# A nanobody against threonylcarbamoyl-AMP synthase

Target, threonylcarbamoyl-AMP synthase from Gammaproteobacteria: MDKQLIQQAADTLKQGGVIAYPTEAVWGLGCDPHNTKAMEQLLSLKSRDPAKGVILIAASYEQVLPYMDSSFMEGLSHEKKLQLTHTWPGPNTWLVPPSDKVQALIKGQHPLVAMRVTAHPLVRALCEAFGGPIVSTSANPAGEAPALSEEDIHTYFDDRLDFVLSGELGGLGQPSTIRNLLTGETLRP

Starting nanobody: QVQLQESGGGLVQAGGSLRLSCAGSGRFSDDYFIAWFRQAPGKEREFVSSIYWGNGVTVYRDSVKGRFTIARDNAANAVYLQMNSLKPEDTAVYYCAATLPPDDYDYWGQGTQVTVSS

Modelled complex:
């Protein structure tokens, strides 16, 4: 891992830039989850429905915990909390009741926010250098397949990104699971 | 897998109205988003409107607000787009799309042509 490139990517995020980076299965676009202008720029690059929201991806449970509704988490059974924490770090995305720290564009019109604590070494290092969770959504315009390579990133976005963090996908051949922490339902196994 | 079928497109004069329908082959769970996108020749596909199946909350692109209305019919497992005060610039193939958060729209219909003549 190139620590200098990771720090450049993190600095770009802190300055409100939009970056591309590899994740477990596909390339993602990311930005600072607290920067509304950066979120708007990211959504514009995708022509994305703003109602859908995006993912908060992080290096640790501690990074995402402040974004979870504290009353809900305090009332959560020990068993359900273990279901959450035993899947992380890993390719498991959870829909979680949000705290006040989640800006509207992150969750969109869905009542829950999507979160993942990744096992991908590059993304973990990026989130650690940034100092918190970052936005993650697939790197593609509307109607196109997600980018699977840095070449795809340049084909889709040309020079419109503020930084491209080179690296390898995490080797996952399929999308992450999606589970709803509030209802207990698995939406995508 | 959800399959989507659009209908209701056609030729209409400017100022006229059309109603598009999108029927789902499988029952939408409450977490689904269903949307209309459109694509004019030589242009990129663009978002028009969406509805969150769970509570019926809707979103519209600015250029169609006040003219287009998206609505759901739970019993028919369908979504409608009522298009009023149509303009020539609304001419496009209209696509119905569906997804679960946090995914991009994964399920797409084949599209229905809307042509607005002056």
């Amino acid at each position: 891992m190139d620590k200098q490139l990771i720090q450049q990517a993190a600095d770009t995020l802190k300055q409100g830039g939009v970056i591309a980076y590899p994740t477990e299965a596909v390339w993602g676009l990311g930005c600072d989850p607290h920067n509304t202008k950066a979120m708007e720029q990211l959504l514009s690059l995708k022509s994305r429905d703003p109602a859908k929201g995006v993912i908060l991806i992080a290096a640790s449970y501690e990074q995402v915990l402040p974004y979870m509704d504290s009353s809900f988490m305090e009332g959560l059974s020990h068993e359900k909390k273990l279901q959450l924490t035993h899947t992380w770090p890993g390719p498991n995305t959870w829909l979680v009741p949000p705290s006040d720290k989640v800006q509207a564009l992150i969750k969109g019109q869905h009542p829950l926010v999507a979160m993942r604590v990744t096992a991908h070494p590059l993304v973990r290092a990026l989130c650690e250098a940034f100092g918190g969770p970052i936005v993650s959504t697939s790197a593609n315009p509307a109607g196109e397949a997600p980018a699977l390579s840095e070449e795809d990133i340049h084909t889709y976005f040309d020079d419109r990104l503020d930084f491209v963090l080179s690296g390898e996908l995490g080797g996952l051949g399929q999308p992450s699971t999606i589970r709803n922490l509030l209802t207990g339902e698995t939406l995508r196994p | 897998q959800v399959q989507l079928q659009e209908s209701g497109g056609g030729l209409v004069q400017a100022g006229g109205s059309l109603r598009l329908s999108c029927a789902g082959s499988g029952r939408f769970s409450d977490d689904y988003f269903i949307a209309w996108f459109r694509q004019a020749p030589g242009k990129e596909r663009e978002f028009v409107s969406s509805i969150y199946w769970g509570n019926g909350v809707t979103v519209y692109r600015d250029s169609v607000k006040g003219r287009f209305t998206i609505a759901r019919d739970n019993a028919a497992n369908a979504v409608y787009l009522q298009m009023n005060s149509l303009k020539p610039e609304d001419t496009a193939v209209y696509y119905c799309a569906a997804t679960l958060p946090p995914d991009d729209y994964d399920y797409w219909g084949q599209g229905t042509q809307v042509t607005v003549s002056s």

Numbering runs sequentially along each chain, not by an antibody scheme. The site combines a basic stretch of the target (K46, R48, K52) with its nearby D49, a loop bearing Q109 and H110, and a tail bearing L187 and R188. The binder meets it with all three CDR loops and some framework.

All structures and effects here are computed predictions, plausible but never measured. Each mutant is compared with the working design, the best so far, and is set aside unless it improves on it.

## 1. T99K/L100K

How does T99K/L100K alter the interaction between binder and target?

Prediction: It is greatly diminished. In CDR3, T99 rests against target K52 and L100 against target L187. The mutant has no reliable placement, plausibly because it brings positive charge to an already basic surface.

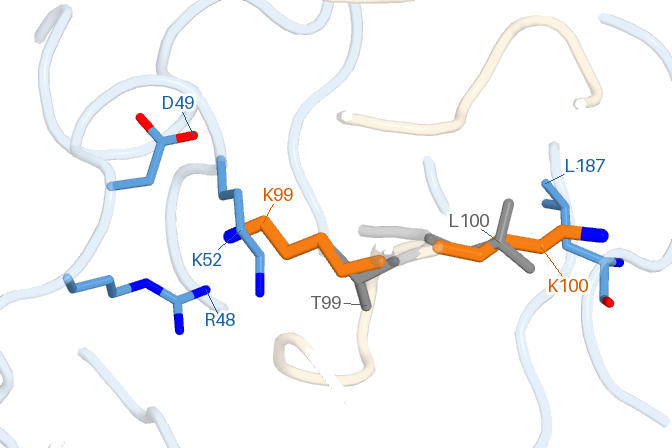
T99K/L100K overlaid on the earlier pose near target K52 and L187, with old side chains gray, new ones orange and target residues blue. Here and below, any dashes link polar atoms that lie close in one sampled model; the text follows the consensus of the predictions, so the two can differ.

## 2. D31E/F33Y/D104E

Suppose D31E/F33Y/D104E were introduced. What would happen to binding?

Prediction: It would probably weaken. In CDR1, D31 hydrogen-bonds to target H110 and F33 lies against target A51 and K52. CDR3's D104 forms salt bridges with target K46, R48 and K52. These conservative swaps leave the pose uncertain, suggesting that shape matters alongside charge.

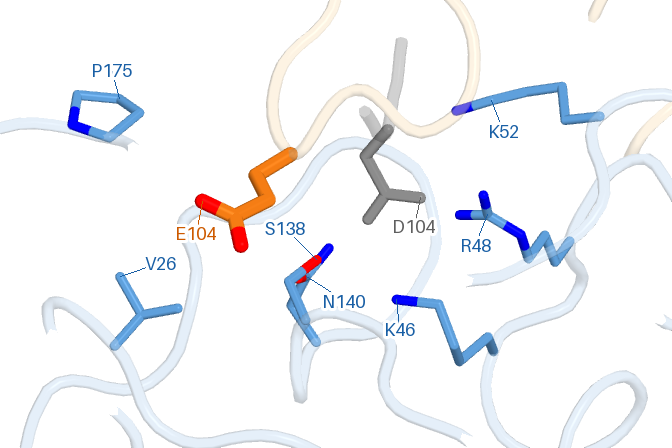
D104E overlaid on the earlier pose near target K46, R48 and K52.

## 3. S50D/Y52S/T99S

Does S50D/Y52S/T99S reduce the binder's hold on the target?

Prediction: Yes, sharply. In CDR2, S50 hydrogen-bonds to target D49 and Y52 to target H110. No clear pose survives. D50 would face a like charge, while the new serines offer less surface for packing.

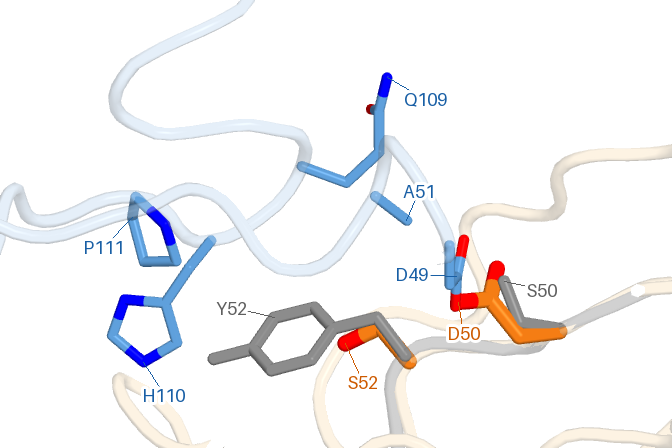
S50D/Y52S overlaid on the earlier pose near target D49, H110 and P111.

## 4. F33T/T99L/P102L

Is F33T/T99L/P102L beneficial, detrimental or neutral?

Prediction: Strongly detrimental. CDR3's P102 nestles against target I55, T93 and A114, its backbone bonding to target R48. Leucine may loosen this turn while threonine removes F33's broad ring, but the unresolved pose cannot separate the swaps.

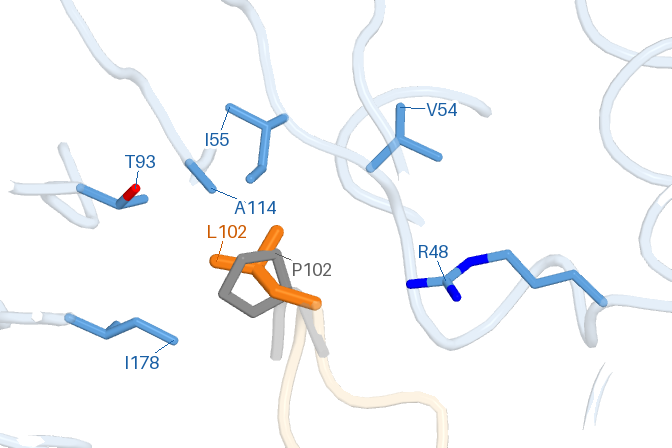
P102L near target R48, I55, T93 and A114.

## 5. S50K/D104G/Y105H

What does S50K/D104G/Y105H do to the interaction?

Prediction: It diminishes it severely, leaving no dependable pose. Binder S50 and Y105 both hydrogen-bond to target D49, and their replacements may fit poorly. Glycine also removes the acid with which D104 engages the target's basic cluster.

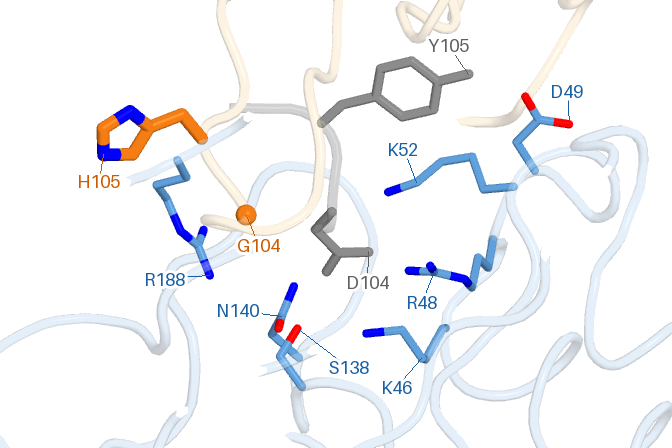
D104G/Y105H overlaid on the earlier pose near target K46, R48, D49 and K52.

## 6. N55D/L100P

If the binder carried N55D/L100P, how would binding change?

Prediction: It would likely improve, making this the working design. CDR2 position 55 makes no lasting contact either way. P100 keeps leucine's contact with target L187, adds target I178, and may stiffen CDR3. Binder S29, Y32 and D106 gain polar links to the target's tail, although D104 loses target K52 and Y105 loses target D49.

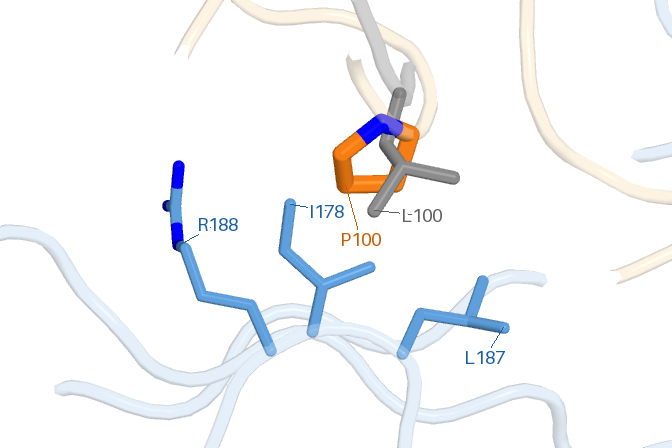
L100P near target I178, L187 and R188.

## 7. D103G/Y105R

Does D103G/Y105R loosen the binder's hold?

Prediction: Yes, greatly. CDR3's D103 pairs with target R188, and Y105 leans on target K52. The mutant cannot be placed with confidence, perhaps because it removes an acid and sets arginine beside a lysine.

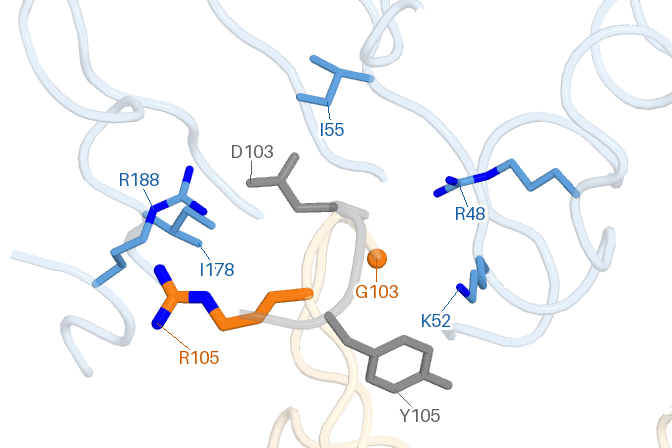
D103G/Y105R near target K52 and R188.

## 8. Y32H/D104E

Choose one label for Y32H/D104E: beneficial, detrimental or neutral.

Prediction: Detrimental. CDR1's Y32 touches target L187 and bonds to its backbone; histidine does neither. E104 trades aspartate's hydrogen bond with target N140 for one with target S138, plus salt bridges to target K46 and R48. Those apparent gains do not rescue the pair.

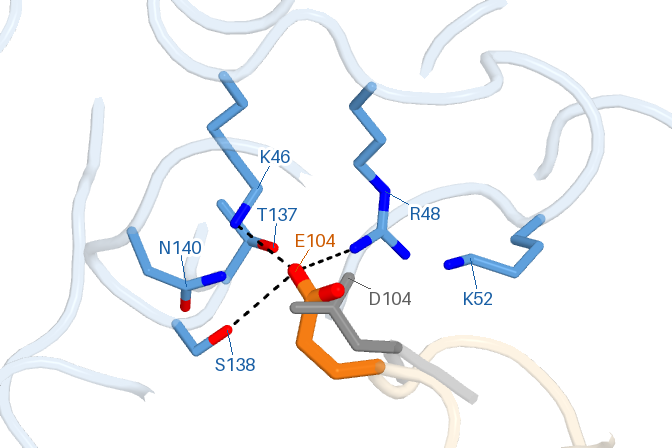
D104E near target K46, R48, S138 and N140.

## 9. V59Y/P100Y

State how V59Y/P100Y alters the interaction.

Prediction: It is much diminished. CDR2 position 59 shifts from target D49 to target P50 and A51. Y100 keeps target L187 but loses target I178, and binder S29 and D31 shed hydrogen bonds. The larger rings may unsettle neighbouring CDR1.

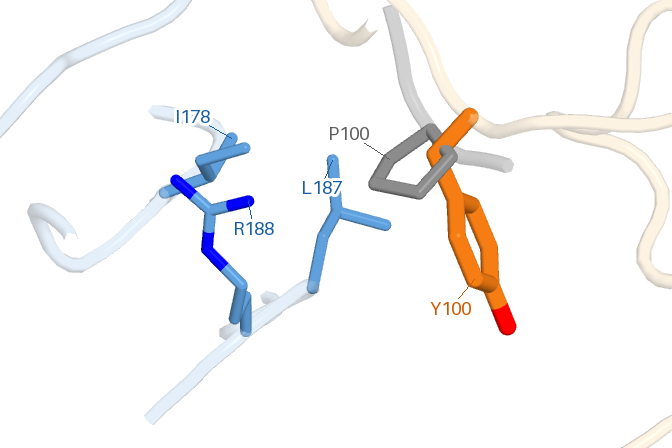
P100Y near target I178, L187 and R188.

## 10. S50W/V57A/P101L

Suppose S50W/V57A/P101L were introduced. How would binding fare?

Prediction: It would probably weaken greatly, with no settled pose. CDR2's V57 only grazes target Q109. Likelier causes are tryptophan crowding target D49, which S50 bonds to, or losing P101's fit against target L95 and H110.

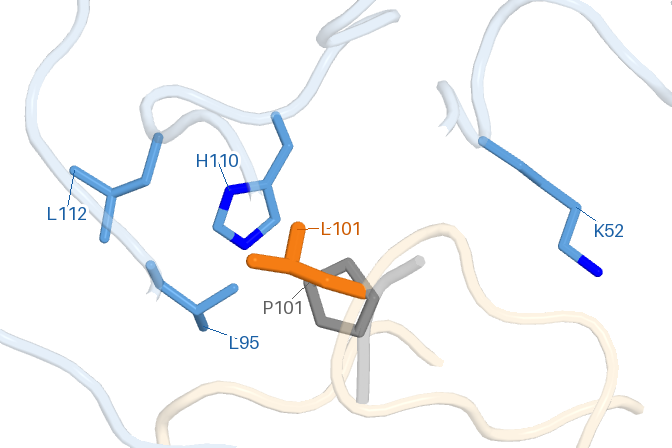
P101L near target L95 and H110.

## 11. Y32W/Y52L/D104T

Is the hold reduced by Y32W/Y52L/D104T?

Prediction: Yes, markedly, and the binder's placement becomes unclear. Its tyrosines hydrogen-bond to target L187 and H110, and D104 to target N140. Both hydroxyls disappear, and neutral threonine probably suits the basic cluster less than an acid does.

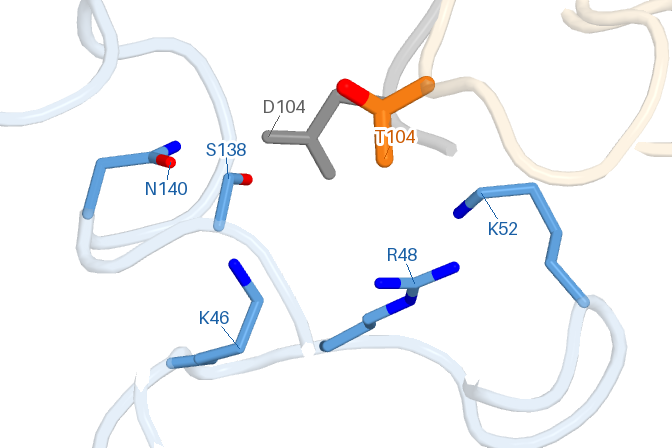
D104T overlaid on the earlier pose near target K46, R48 and N140.

## 12. D31F/Y52S

Which describes D31F/Y52S: beneficial, detrimental or neutral?

Prediction: Strongly detrimental, with no trustworthy pose. Binder D31 hydrogen-bonds to target H110 and N180, which phenylalanine's ring cannot do. Serine is probably too short to replace Y52 against target H110 and P111.

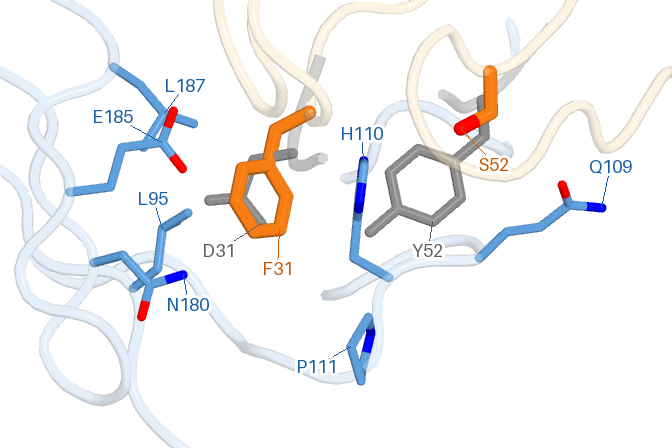
D31F/Y52S near target H110, P111 and N180.

## 13. F33T/D106T

How does F33T/D106T affect the interaction?

Prediction: It is greatly diminished. Binder F33 covers target A51, K52 and Q109, while CDR3's D106 pairs with target R188. As with the earlier F33T mutant, no firm pose emerges, which suggests the ring matters without proving it.

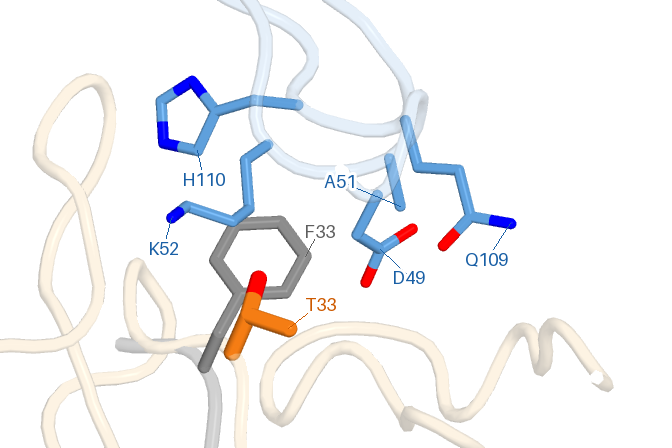
F33T near target A51, K52 and Q109.

## 14. V57A/P101F

What would V57A/P101F do to binding?

Prediction: It would probably weaken it. Binder position 57 still just brushes target Q109. F101 leaves proline's seat on target L95 and H110 for target I178, L187 and R188, while binder D31 loses target H110. The new packing seems a poor trade.

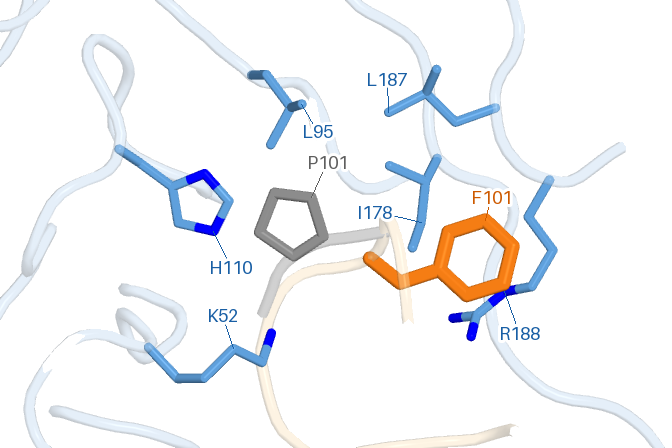
P101F near target L95, H110, I178, L187 and R188.

## 15. Y52I/D103Y

Does Y52I/D103Y weaken the hold?

Prediction: Yes, severely, leaving the pose undetermined. Isoleucine cannot make Y52's hydrogen bond to target H110. Tyrosine removes D103's salt bridge with target R188 and may be too bulky for this part of CDR3.

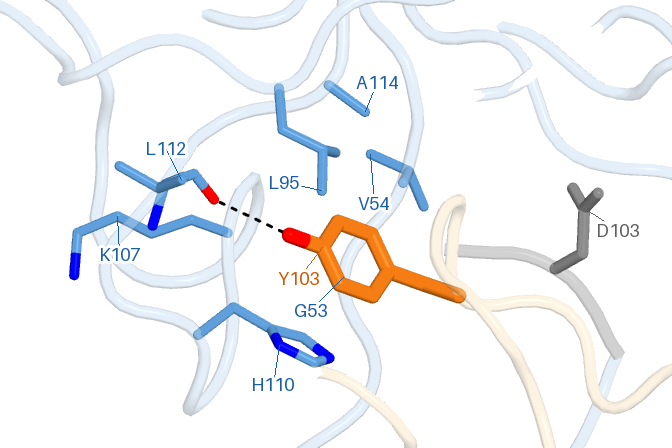
D103Y near target G53, V54, L95 and H110.

## 16. Y52I/T99D

Label Y52I/T99D as beneficial, detrimental or neutral.

Prediction: Beneficial, and it becomes the working design. I52 settles on target Q109 instead of target H110 and P111. D99 turns threonine's simple contact with target K52 into a salt bridge. Binder P100 and D103 gain backbone bonds to target K52 and G53, though D103 releases target R188. Since Y52I is tolerated here, D103Y looks the likelier problem in mutant 15.

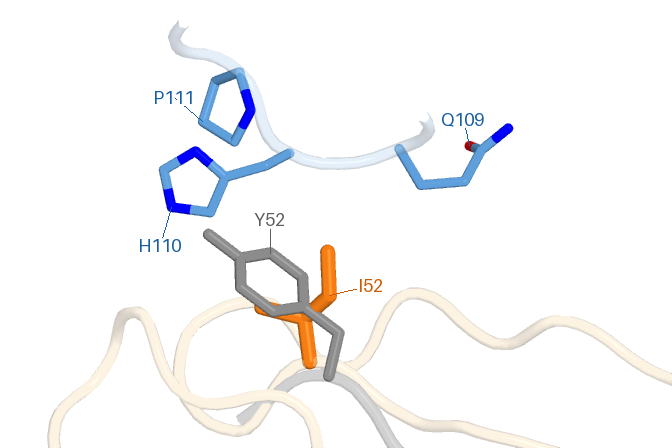
Y52I near target Q109, H110 and P111.

## 17. Y32D/G54S/D106K

State the effect of Y32D/G54S/D106K on the interaction.

Prediction: It is enhanced, giving a new working design. None of the new side chains steadily touches the target: position 32 gives up a faint contact with target L187, CDR2 position 54 stays clear, and position 106 loses target R188. Framework E44 gains a salt bridge to target R160, and framework F47 a backbone bond to target S47. Local contacts do not explain the gain; the binder may have shifted.

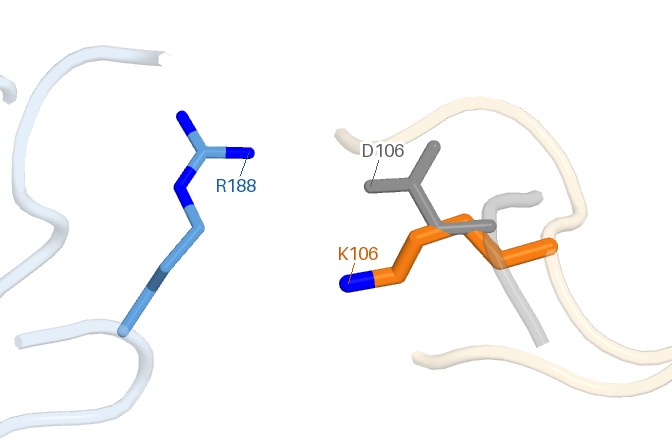
D106K near target R188.

## 18. D99L/P100L/P101F

With D99L/P100L/P101F in place, what would happen to binding?

Prediction: It would probably weaken greatly. Binder D99 and P100 make backbone bonds to target K52, and P101 rests on target K52 and H110. No convincing pose remains, perhaps because the loop loses both its stiffening prolines and an acid.

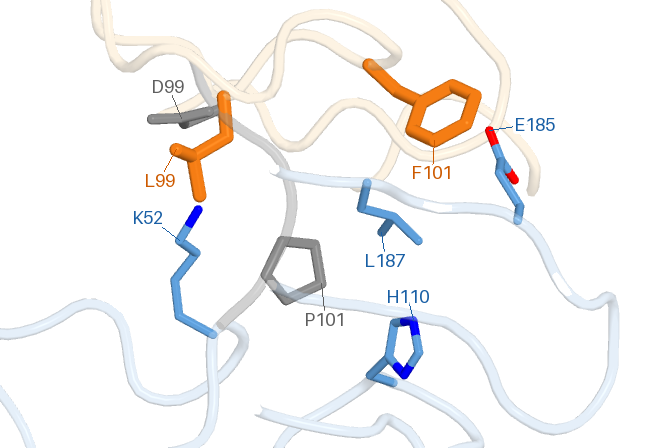
D99L/P101F overlaid on the earlier pose near target K52 and H110.

## What this target wants

The best design is mutant 17, which carries Y32D/Y52I/G54S/N55D/T99D/L100P/D106K. It has a confidently modelled interface and is predicted to bind far better than the start.

Final nanobody: QVQLQESGGGLVQAGGSLRLSCAGSGRFSDDDFIAWFRQAPGKEREFVSSIIWSDGVTVYRDSVKGRFTIARDNAANAVYLQMNSLKPEDTAVYYCAADPPPDDYKYWGQGTQVTVSS

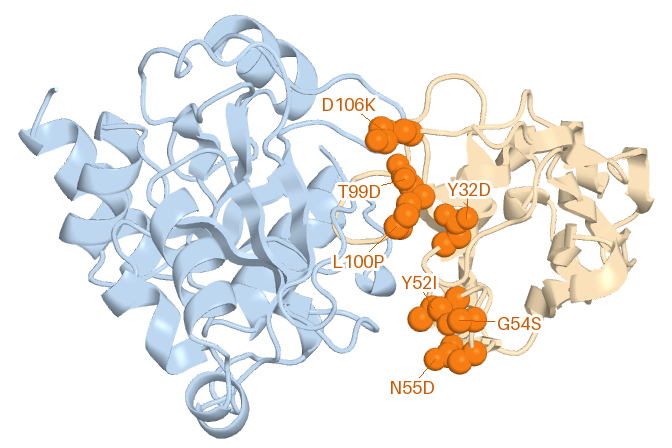
The final complex, with the target pale blue, the binder pale orange and side chains that differ from the start as orange spheres.

The predictions favor an acidic, proline-rich CDR3. Binder D99 and P100 bond through their backbones to target K52, P101 lies on target H110, and P102 fits against target I55, A114 and I178. D103 pairs with target R188 again in the final design, and D104 with target K46 and R48.

Around that loop, they favor aromatic F33 and Y105 against target K52, small polar S50 beside target D49, and nonpolar I52 on target Q109. Framework E44 and F47 extend the interface, while the binder's bonds from tyrosines 32 and 52 and its salt bridge from D106 appear dispensable.

The predictions argue against lysines at binder positions 99 and 100, bulky replacements for the prolines, charge or bulk at 50, shrinking F33, and replacing D103 or D104. Because every mutant combines swaps, these preferences remain inferences about individual positions.